# A nanobody interface with the ProP expression regulator

A single tryptophan marks the site examined here on the ProP expression regulator from Oceanospirillales, lying in a loop among helices that present both leucines and polar side chains. All structures and outcomes described are computed predictions, and binding has not been measured.

Target sequence: MQSVPHPENQNQQPETDNSLKNKEAHQLIEDLSARSDKDIMGHEAVRILRLLWPEIFRVSSPRPLKIGIDKDILATGLIPDRLLKIGLRCFTRLDQYLEATRTGRARIGLDGQSDGRVRLDEAVNADLMLYSRWCRQNPPRAFIGQLKLVKTTPENS

Starting nanobody: QVQLVESGGGLVQAGGSLRLSCAASGRTDIILSTGWFRQAPGKEREFVAAIAFFIGKPYYADSVKGRFTISRDNAKNTVYLQMNSLKPEDTAVYYCAAITKTYGPVYDPRYYDYWGQGTQVTVSS

Structure prediction before any mutation:
Amino acid sequence: MQSVPHPENQNQQPETDNSLKNKEAHQLIEDLSARSDKDIMGHEAVRILRLLWPEIFRVSSPRPLKIGIDKDILATGLIPDRLLKIGLRCFTRLDQYLEATRTGRARIGLDGQSDGRVRLDEAVNADLMLYSRWCRQNPPRAFIGQLKLVKTTPENS
Amino acid sequence: QVQLVESGGGLVQAGGSLRLSCAASGRTDIILSTGWFRQAPGKEREFVAAIAFFIGKPYYADSVKGRFTISRDNAKNTVYLQMNSLKPEDTAVYYCAAITKTYGPVYDPRYYDYWGQGTQVTVSS
Repeated sequence: MQSVPHPENQNQQPETDNSLKNKEAHQLIEDLSARSDKDIMGHEAVRILRLLWPEIFRVSSPRPLKIGIDKDILATGLIPDRLLKIGLRCFTRLDQYLEATRTGRARIGLDGQSDGRVRLDEAVNADLMLYSRWCRQNPPRAFIGQLKLVKTTPENS
Repeated sequence: QVQLVESGGGLVQAGGSLRLSCAASGRTDIILSTGWFRQAPGKEREFVAAIAFFIGKPYYADSVKGRFTISRDNAKNTVYLQMNSLKPEDTAVYYCAAITKTYGPVYDPRYYDYWGQGTQVTVSS
């Protein structure tokens, strides 16, 4: 919570720690901006977001993000839209993020304050993504002998 | 740690131009963005324009788009606001401000931790 920018909130952290994180984030932005989208790993774009806003983009304990946080981030003038899209897509599809997307859970804005809540349809979509991912990782297997062939995917879709 | 000094204000007739300057000194290496805000008598302070240093991208309030241009001279640690086609409604004290700690939307004054003392701009009809 202490990374949320507020005038009263900058008391005891060493300036060199924040300066080093900003320098690393700026270097990553320069490096990734020179690559085509296919050569950019999602986790690399997420690392930029974690360096610049560590309390908002927590990977181990994520909170659902405010709807429209992308516009707020673009208004900082720090990160190009294409890198932000890659990072947000990767972050919001992490298993832990989807698991945190529960109906009624408060969404967090860039200032660290609550702004909106997760709706039921959003939580259902998150569960469907988790289920679809599980299915792709556990494809049906053919039976041999007394086992039966199990089809889980329509052949037309 | 950072000092900001505005200059270039004054009296000008409607339709005229002024250029404001914001000279930064001290720990200028920590400045992430510089913005201009203005406050007219009896009104709330409002965002005018800002420039984000890393990407160099300018931002403008809708009321000044097309008339005002913000730019930066890195060698002089100075940010300029070129104000063209001035209107009486532009009359205000103009403040320069800097973001140095945590990135936030440049139109949000809560993220600006250093402020200049202001320069008066008066546009007469």

Numbering is sequential along each chain rather than by an antibody scheme. Initially, the binder's CDR2 lies against the target loop from Gly77 to Pro80, while CDR3 reaches Trp53, the helix around Ala75, and Asp111. Each candidate is made from the running best and compared with it.

## Y111L

Binder Tyr111, in CDR3, only grazes target Leu110 and Asp111. Predicted affinity falls with Y111L, and the starting design remains the running best. The leucine finds no stable contact and the binder shifts, so the tyrosine may help to position CDR3.

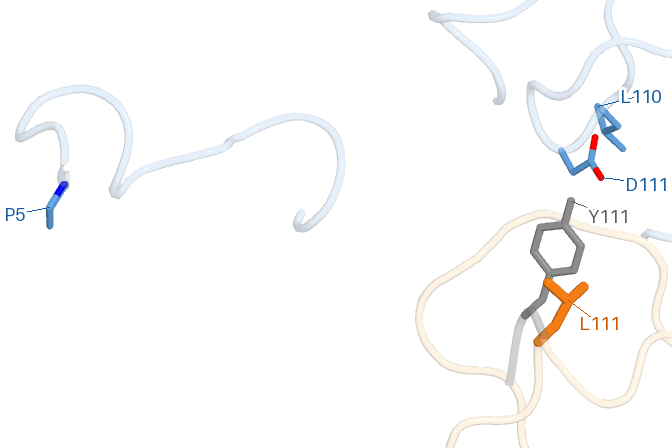
Y111L near target Leu110 and Asp111, with the old side chain gray, the new one orange and target residues blue. Each close-up shows one of several predicted models, with close polar atoms joined by dashes; some don't hold up in repeat predictions, and the text doesn't count them.

## F54L/R110K

Binder Phe54, in CDR2, rests against target His26, Ile29 and Leu78, while Arg110, in CDR3, forms a salt bridge with target Asp111. With F54L/R110K, the binder is predicted to bind less tightly. Lysine preserves the bridge, but leucine no longer reaches Ile29. Reduced packing is a plausible cause, although the two changes cannot be separated.

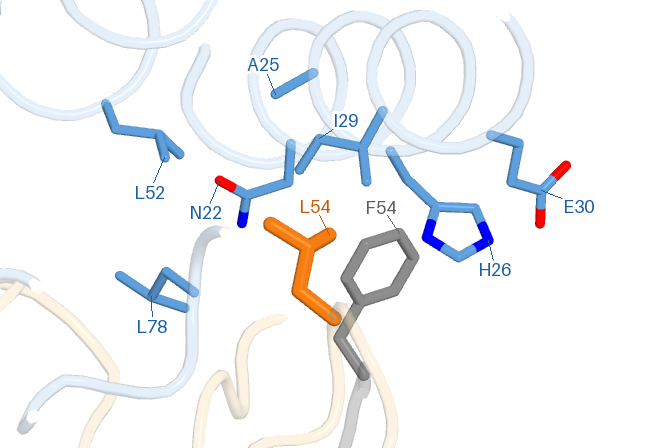
F54L beside target His26, Ile29 and Leu78.

## F54Y/G104W

Here the same Phe54 ring gains a hydroxyl, and tryptophan replaces CDR3 Gly104, which brushes target Ala75 and Thr76. The F54Y/G104W variant is expected to bind far less strongly. It cannot be placed reliably on the target, so contacts offer no explanation. The bulky indole may crowd CDR3, or the hydroxyl may be costly to bury.

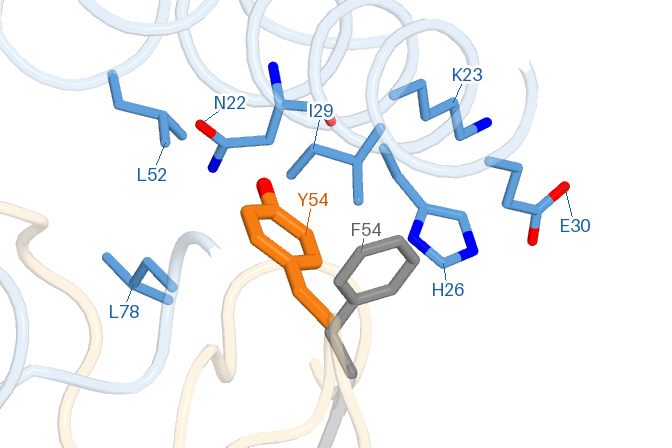
F54Y with target Asn22, His26, Ile29 and Leu78.

## Y103L

Binder Tyr103, in CDR3, contacts target Asn22, Leu52, Trp53 and Leu78, and its backbone hydrogen-bonds to Trp53. In the prediction, Y103L neither helps nor hurts binding appreciably, and it is not retained. Leucine keeps everything except the Asn22 contact, suggesting that this hydrophobic patch does not require an aromatic partner.

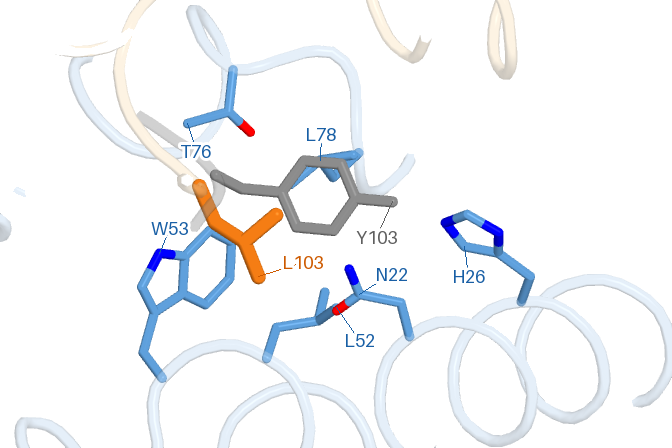
Y103L beside target Leu52, Trp53 and Leu78.

## F54L/Y107G

Leucine again replaces binder Phe54, while glycine replaces CDR3 Tyr107, which hydrogen-bonds to target Asp72 and touches Ala75. The computed verdict on F54L/Y107G is much worsened binding. No dependable arrangement of the complex emerges. Trimming two contacting rings, with added flexibility from glycine, may leave too little to orient the binder.

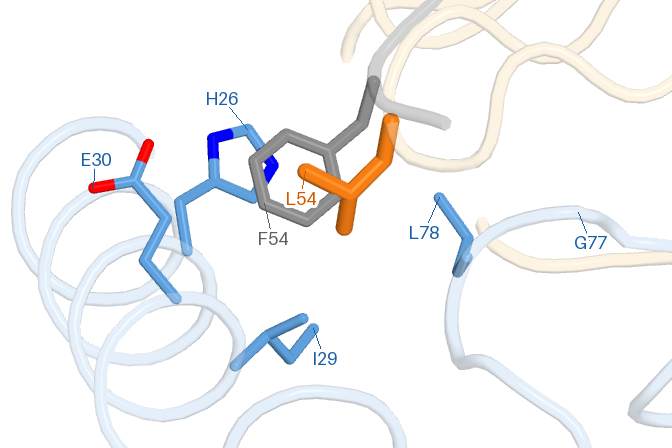
F54L near target His26, Ile29, Gly77 and Leu78.

## Y103R/R110Y

This candidate exchanges binder Tyr103, beside target Trp53, with Arg110, the partner of target Asp111. Predicted affinity rises sharply, and Y103R/R110Y becomes the running best.

Arg103 keeps the packing against target Leu52, Trp53 and Leu78 and the backbone bond to Trp53, adding hydrogen bonds to Asn22 and the backbones of Asn18 and Leu52. Tyr110 has no lasting contact. As the binder shifts, its Leu32 meets target Asn22 and Leu78, and its Phe54 trades Ile29 for Asn22. Arginine's aliphatic stem and polar tip seem suited to a hydrophobic patch with a polar rim, but the gain belongs to the pair of changes.

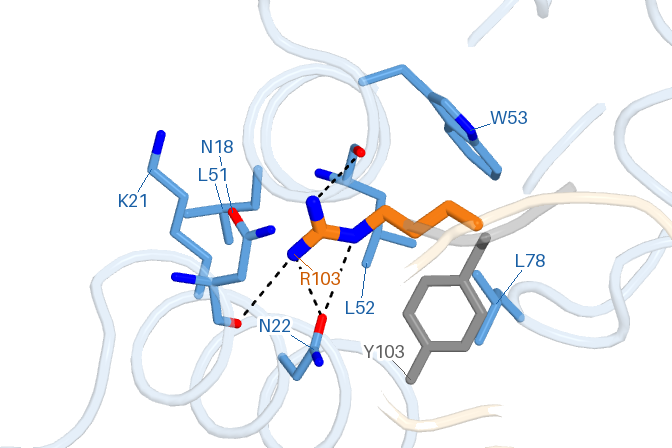
Y103R among target Asn18, Asn22, Leu52 and Trp53.

## F54Q/I55R

In CDR2, Phe54 now touches target Asn22, His26 and Leu78, and its neighbour Ile55 covers target Gly77, Ile79 and Pro80. With F54Q/I55R, the modelled binder holds far less tightly. Gln54 retains only His26, and Arg55 only Pro80. Together, these flexible polar side chains probably fit the nonpolar loop poorly.

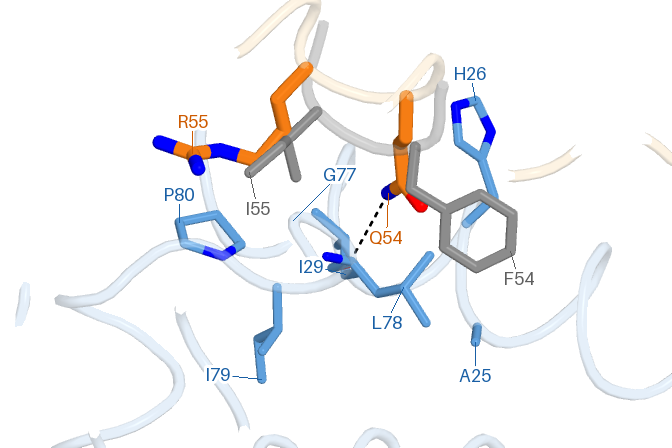
F54Q/I55R with target His26 and Gly77 through Pro80.

## F54T/R103L

Threonine replaces binder Phe54 beside target His26, and leucine replaces Arg103, which bonds to target Asn18, Asn22 and Leu52. The F54T/R103L variant is predicted to bind much less strongly. Thr54 keeps His26 and Leu78, but the binder moves: Leu103 merely skims target Leu110, and binder Thr102 takes over at Trp53. Since leucine matched tyrosine at 103 earlier, the loss may reflect arginine's missing hydrogen bonds, the missing ring at 54, or both.

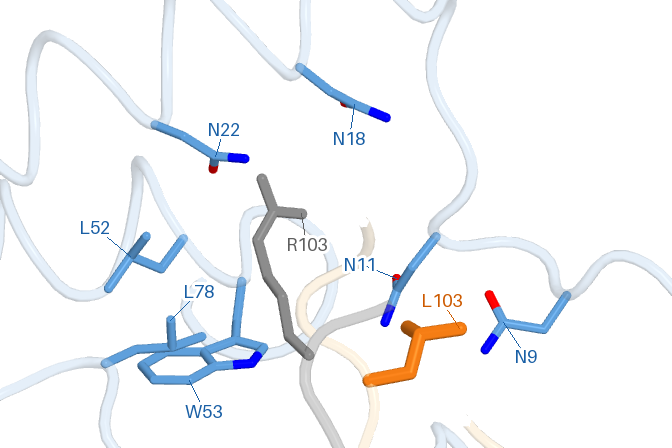
R103L with target Asn18, Asn22, Leu52 and Trp53.

## F54L/P58K

Leucine at binder position 54 is now paired with lysine in place of CDR2 Pro58, which has no persistent target contact. Evaluated computationally, F54L/P58K hurts binding. Leu54 loses target Asn22, Lys58 finds no partner, and a shift ends the packing of binder Tyr59 against target Gly77. Either the smaller side chain at 54 or the loss of proline's rigidity could be responsible.

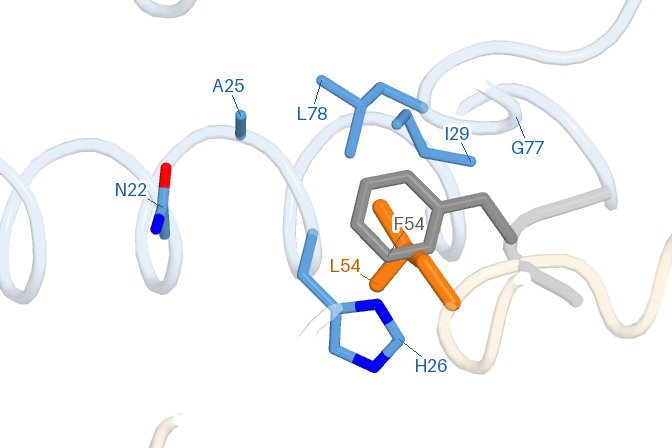
F54L near target Asn22, His26 and Leu78.

## P105K

Binder Pro105, in CDR3, sits against target Ala75. The predicted verdict on P105K is improved binding, and the change joins Y103R/R110Y in the running best.

Lys105 keeps Ala75 and forms a salt bridge with target Asp72. CDR3 also resettles: Thr102 hydrogen-bonds to the backbone of target Leu52 and, through its own backbone, to Trp53, while Arg103 moves to target Leu110 and Asp111. The new charge pair probably contributes, as may the freedom gained by removing proline.

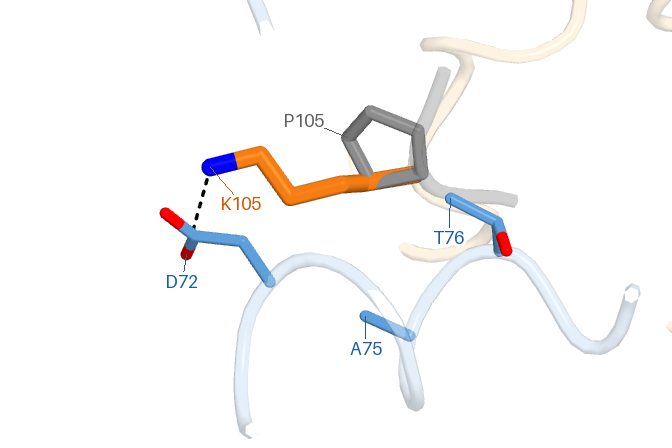
P105K beside target Asp72, Ala75 and Thr76.

## R103N

Asparagine replaces binder Arg103 in its new setting against target Leu110 and Asp111. With R103N, the binder is predicted to bind about as tightly, and arginine stays. Asn103 touches Leu110 and hydrogen-bonds to Asp111, which also gains a bond from binder Tyr111. These bonds may offset the lost charge and reach.

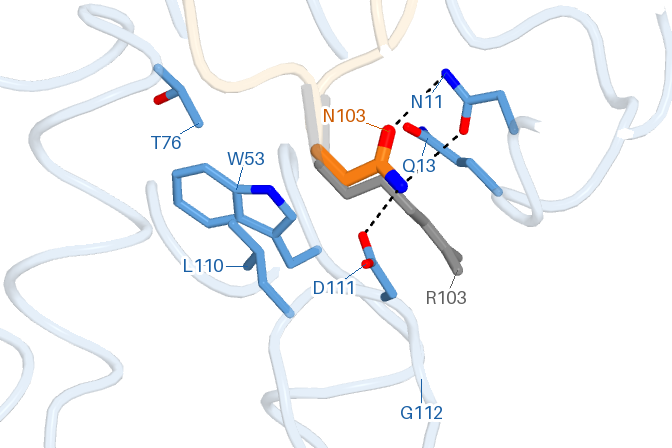
R103N near target Leu110 and Asp111.

## R27K/F54W

Binder Arg27, in CDR1, scarcely reaches target Thr16, whereas Phe54 contacts target Asn22, His26 and Leu78. The R27K/F54W variant is expected to bind about as strongly, and is not carried forward. Lys27 makes no regular contact. Trp54 adds target Ala25, Ile29 and Leu52, but binder Ile55 and Thr102 lose packing with target Ile79 and Leu52, respectively. The larger ring seems to fit at its neighbours' expense.

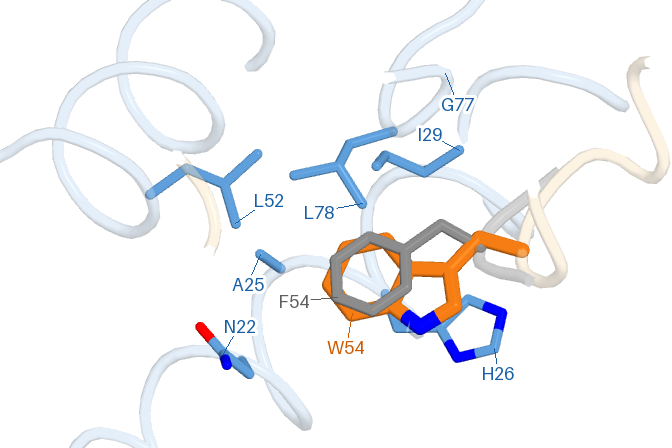
F54W among target Ala25, His26, Ile29, Leu52 and Leu78.

## L32W

Binder Leu32, in CDR1, leans on target Leu78. For L32W, the computed verdict is greatly worsened binding. Trp32 keeps Leu78 and reaches target Asn22, while binder Phe54 gives up Asn22 for Ile29. The indole may crowd Phe54, although the contacts alone do not explain so large a loss.

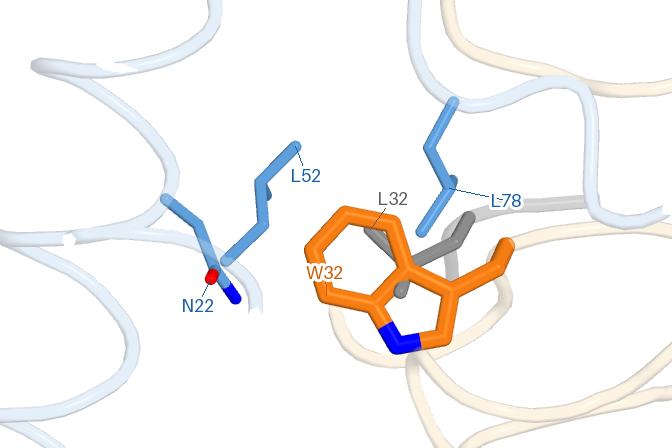
L32W beside target Asn22, Leu52 and Leu78.

## D29Y/L32F

In CDR1, tyrosine replaces Asp29, which lightly touches target Ser19, and phenylalanine replaces Leu32 against target Leu78. As modelled, D29Y/L32F hurts binding. Tyr29 remains marginal, while Phe32 adds target Asn22, as tryptophan did. This is consistent with a preference for leucine over a ring at 32, though D29Y may share the cost.

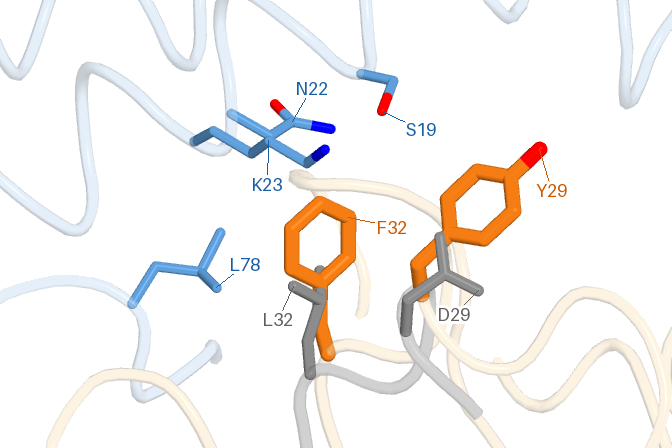
D29Y/L32F with target Ser19, Asn22 and Leu78.

## F54N

Binder Phe54 lies against target Asn22, His26 and Leu78, with its backbone bonded to His26. The predicted verdict on F54N is worsened binding. Asn54 keeps that bond and adds others to Asn22 and the Leu78 backbone, but packs only against Leu78. Hydrogen bonds, which must compete with water, apparently do not repay the loss of the ring.

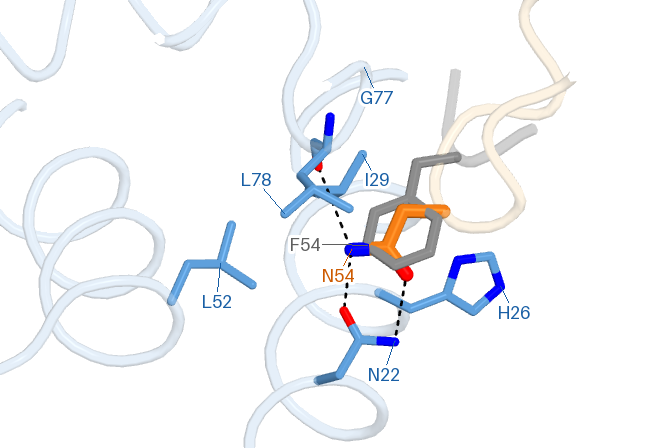
F54N among target Asn22, His26 and Leu78.

## The resulting design

The best design overall is Y103R/P105K/R110Y, which has a confidently modelled interface and is predicted to bind far more strongly than the starting nanobody.

Final sequence: QVQLVESGGGLVQAGGSLRLSCAASGRTDIILSTGWFRQAPGKEREFVAAIAFFIGKPYYADSVKGRFTISRDNAKNTVYLQMNSLKPEDTAVYYCAAITKTRGKVYDPYYYDYWGQGTQVTVSS

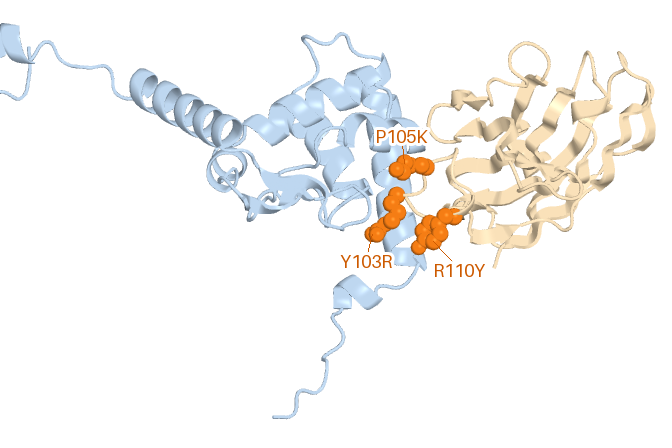
The final complex, with the target pale blue, the binder pale orange and the Y103R/P105K/R110Y side chains as orange spheres.

The predictions favor a binder that covers target Leu78 and its surroundings with hydrophobic side chains: leucine at 32, phenylalanine at 54 (tryptophan appears tolerated) and isoleucine at 55. Hydrogen bonds to the target backbone frame this patch, from binder Tyr59 to Leu74 and Gly77, from Val106 to Ala75, and from Thr102 to Leu52, beside Trp53. They also favor lysine at binder position 105, opposite target Asp72. In the final arrangement, position 103 accepts arginine or asparagine, and a salt bridge from position 110 appears dispensable.

They disfavor aromatic rings at binder position 32, smaller or polar replacements for Phe54 and, in the starting design, leucine at 111. I55R, G104W and Y107G also warrant caution, although each appears only alongside a change at 54.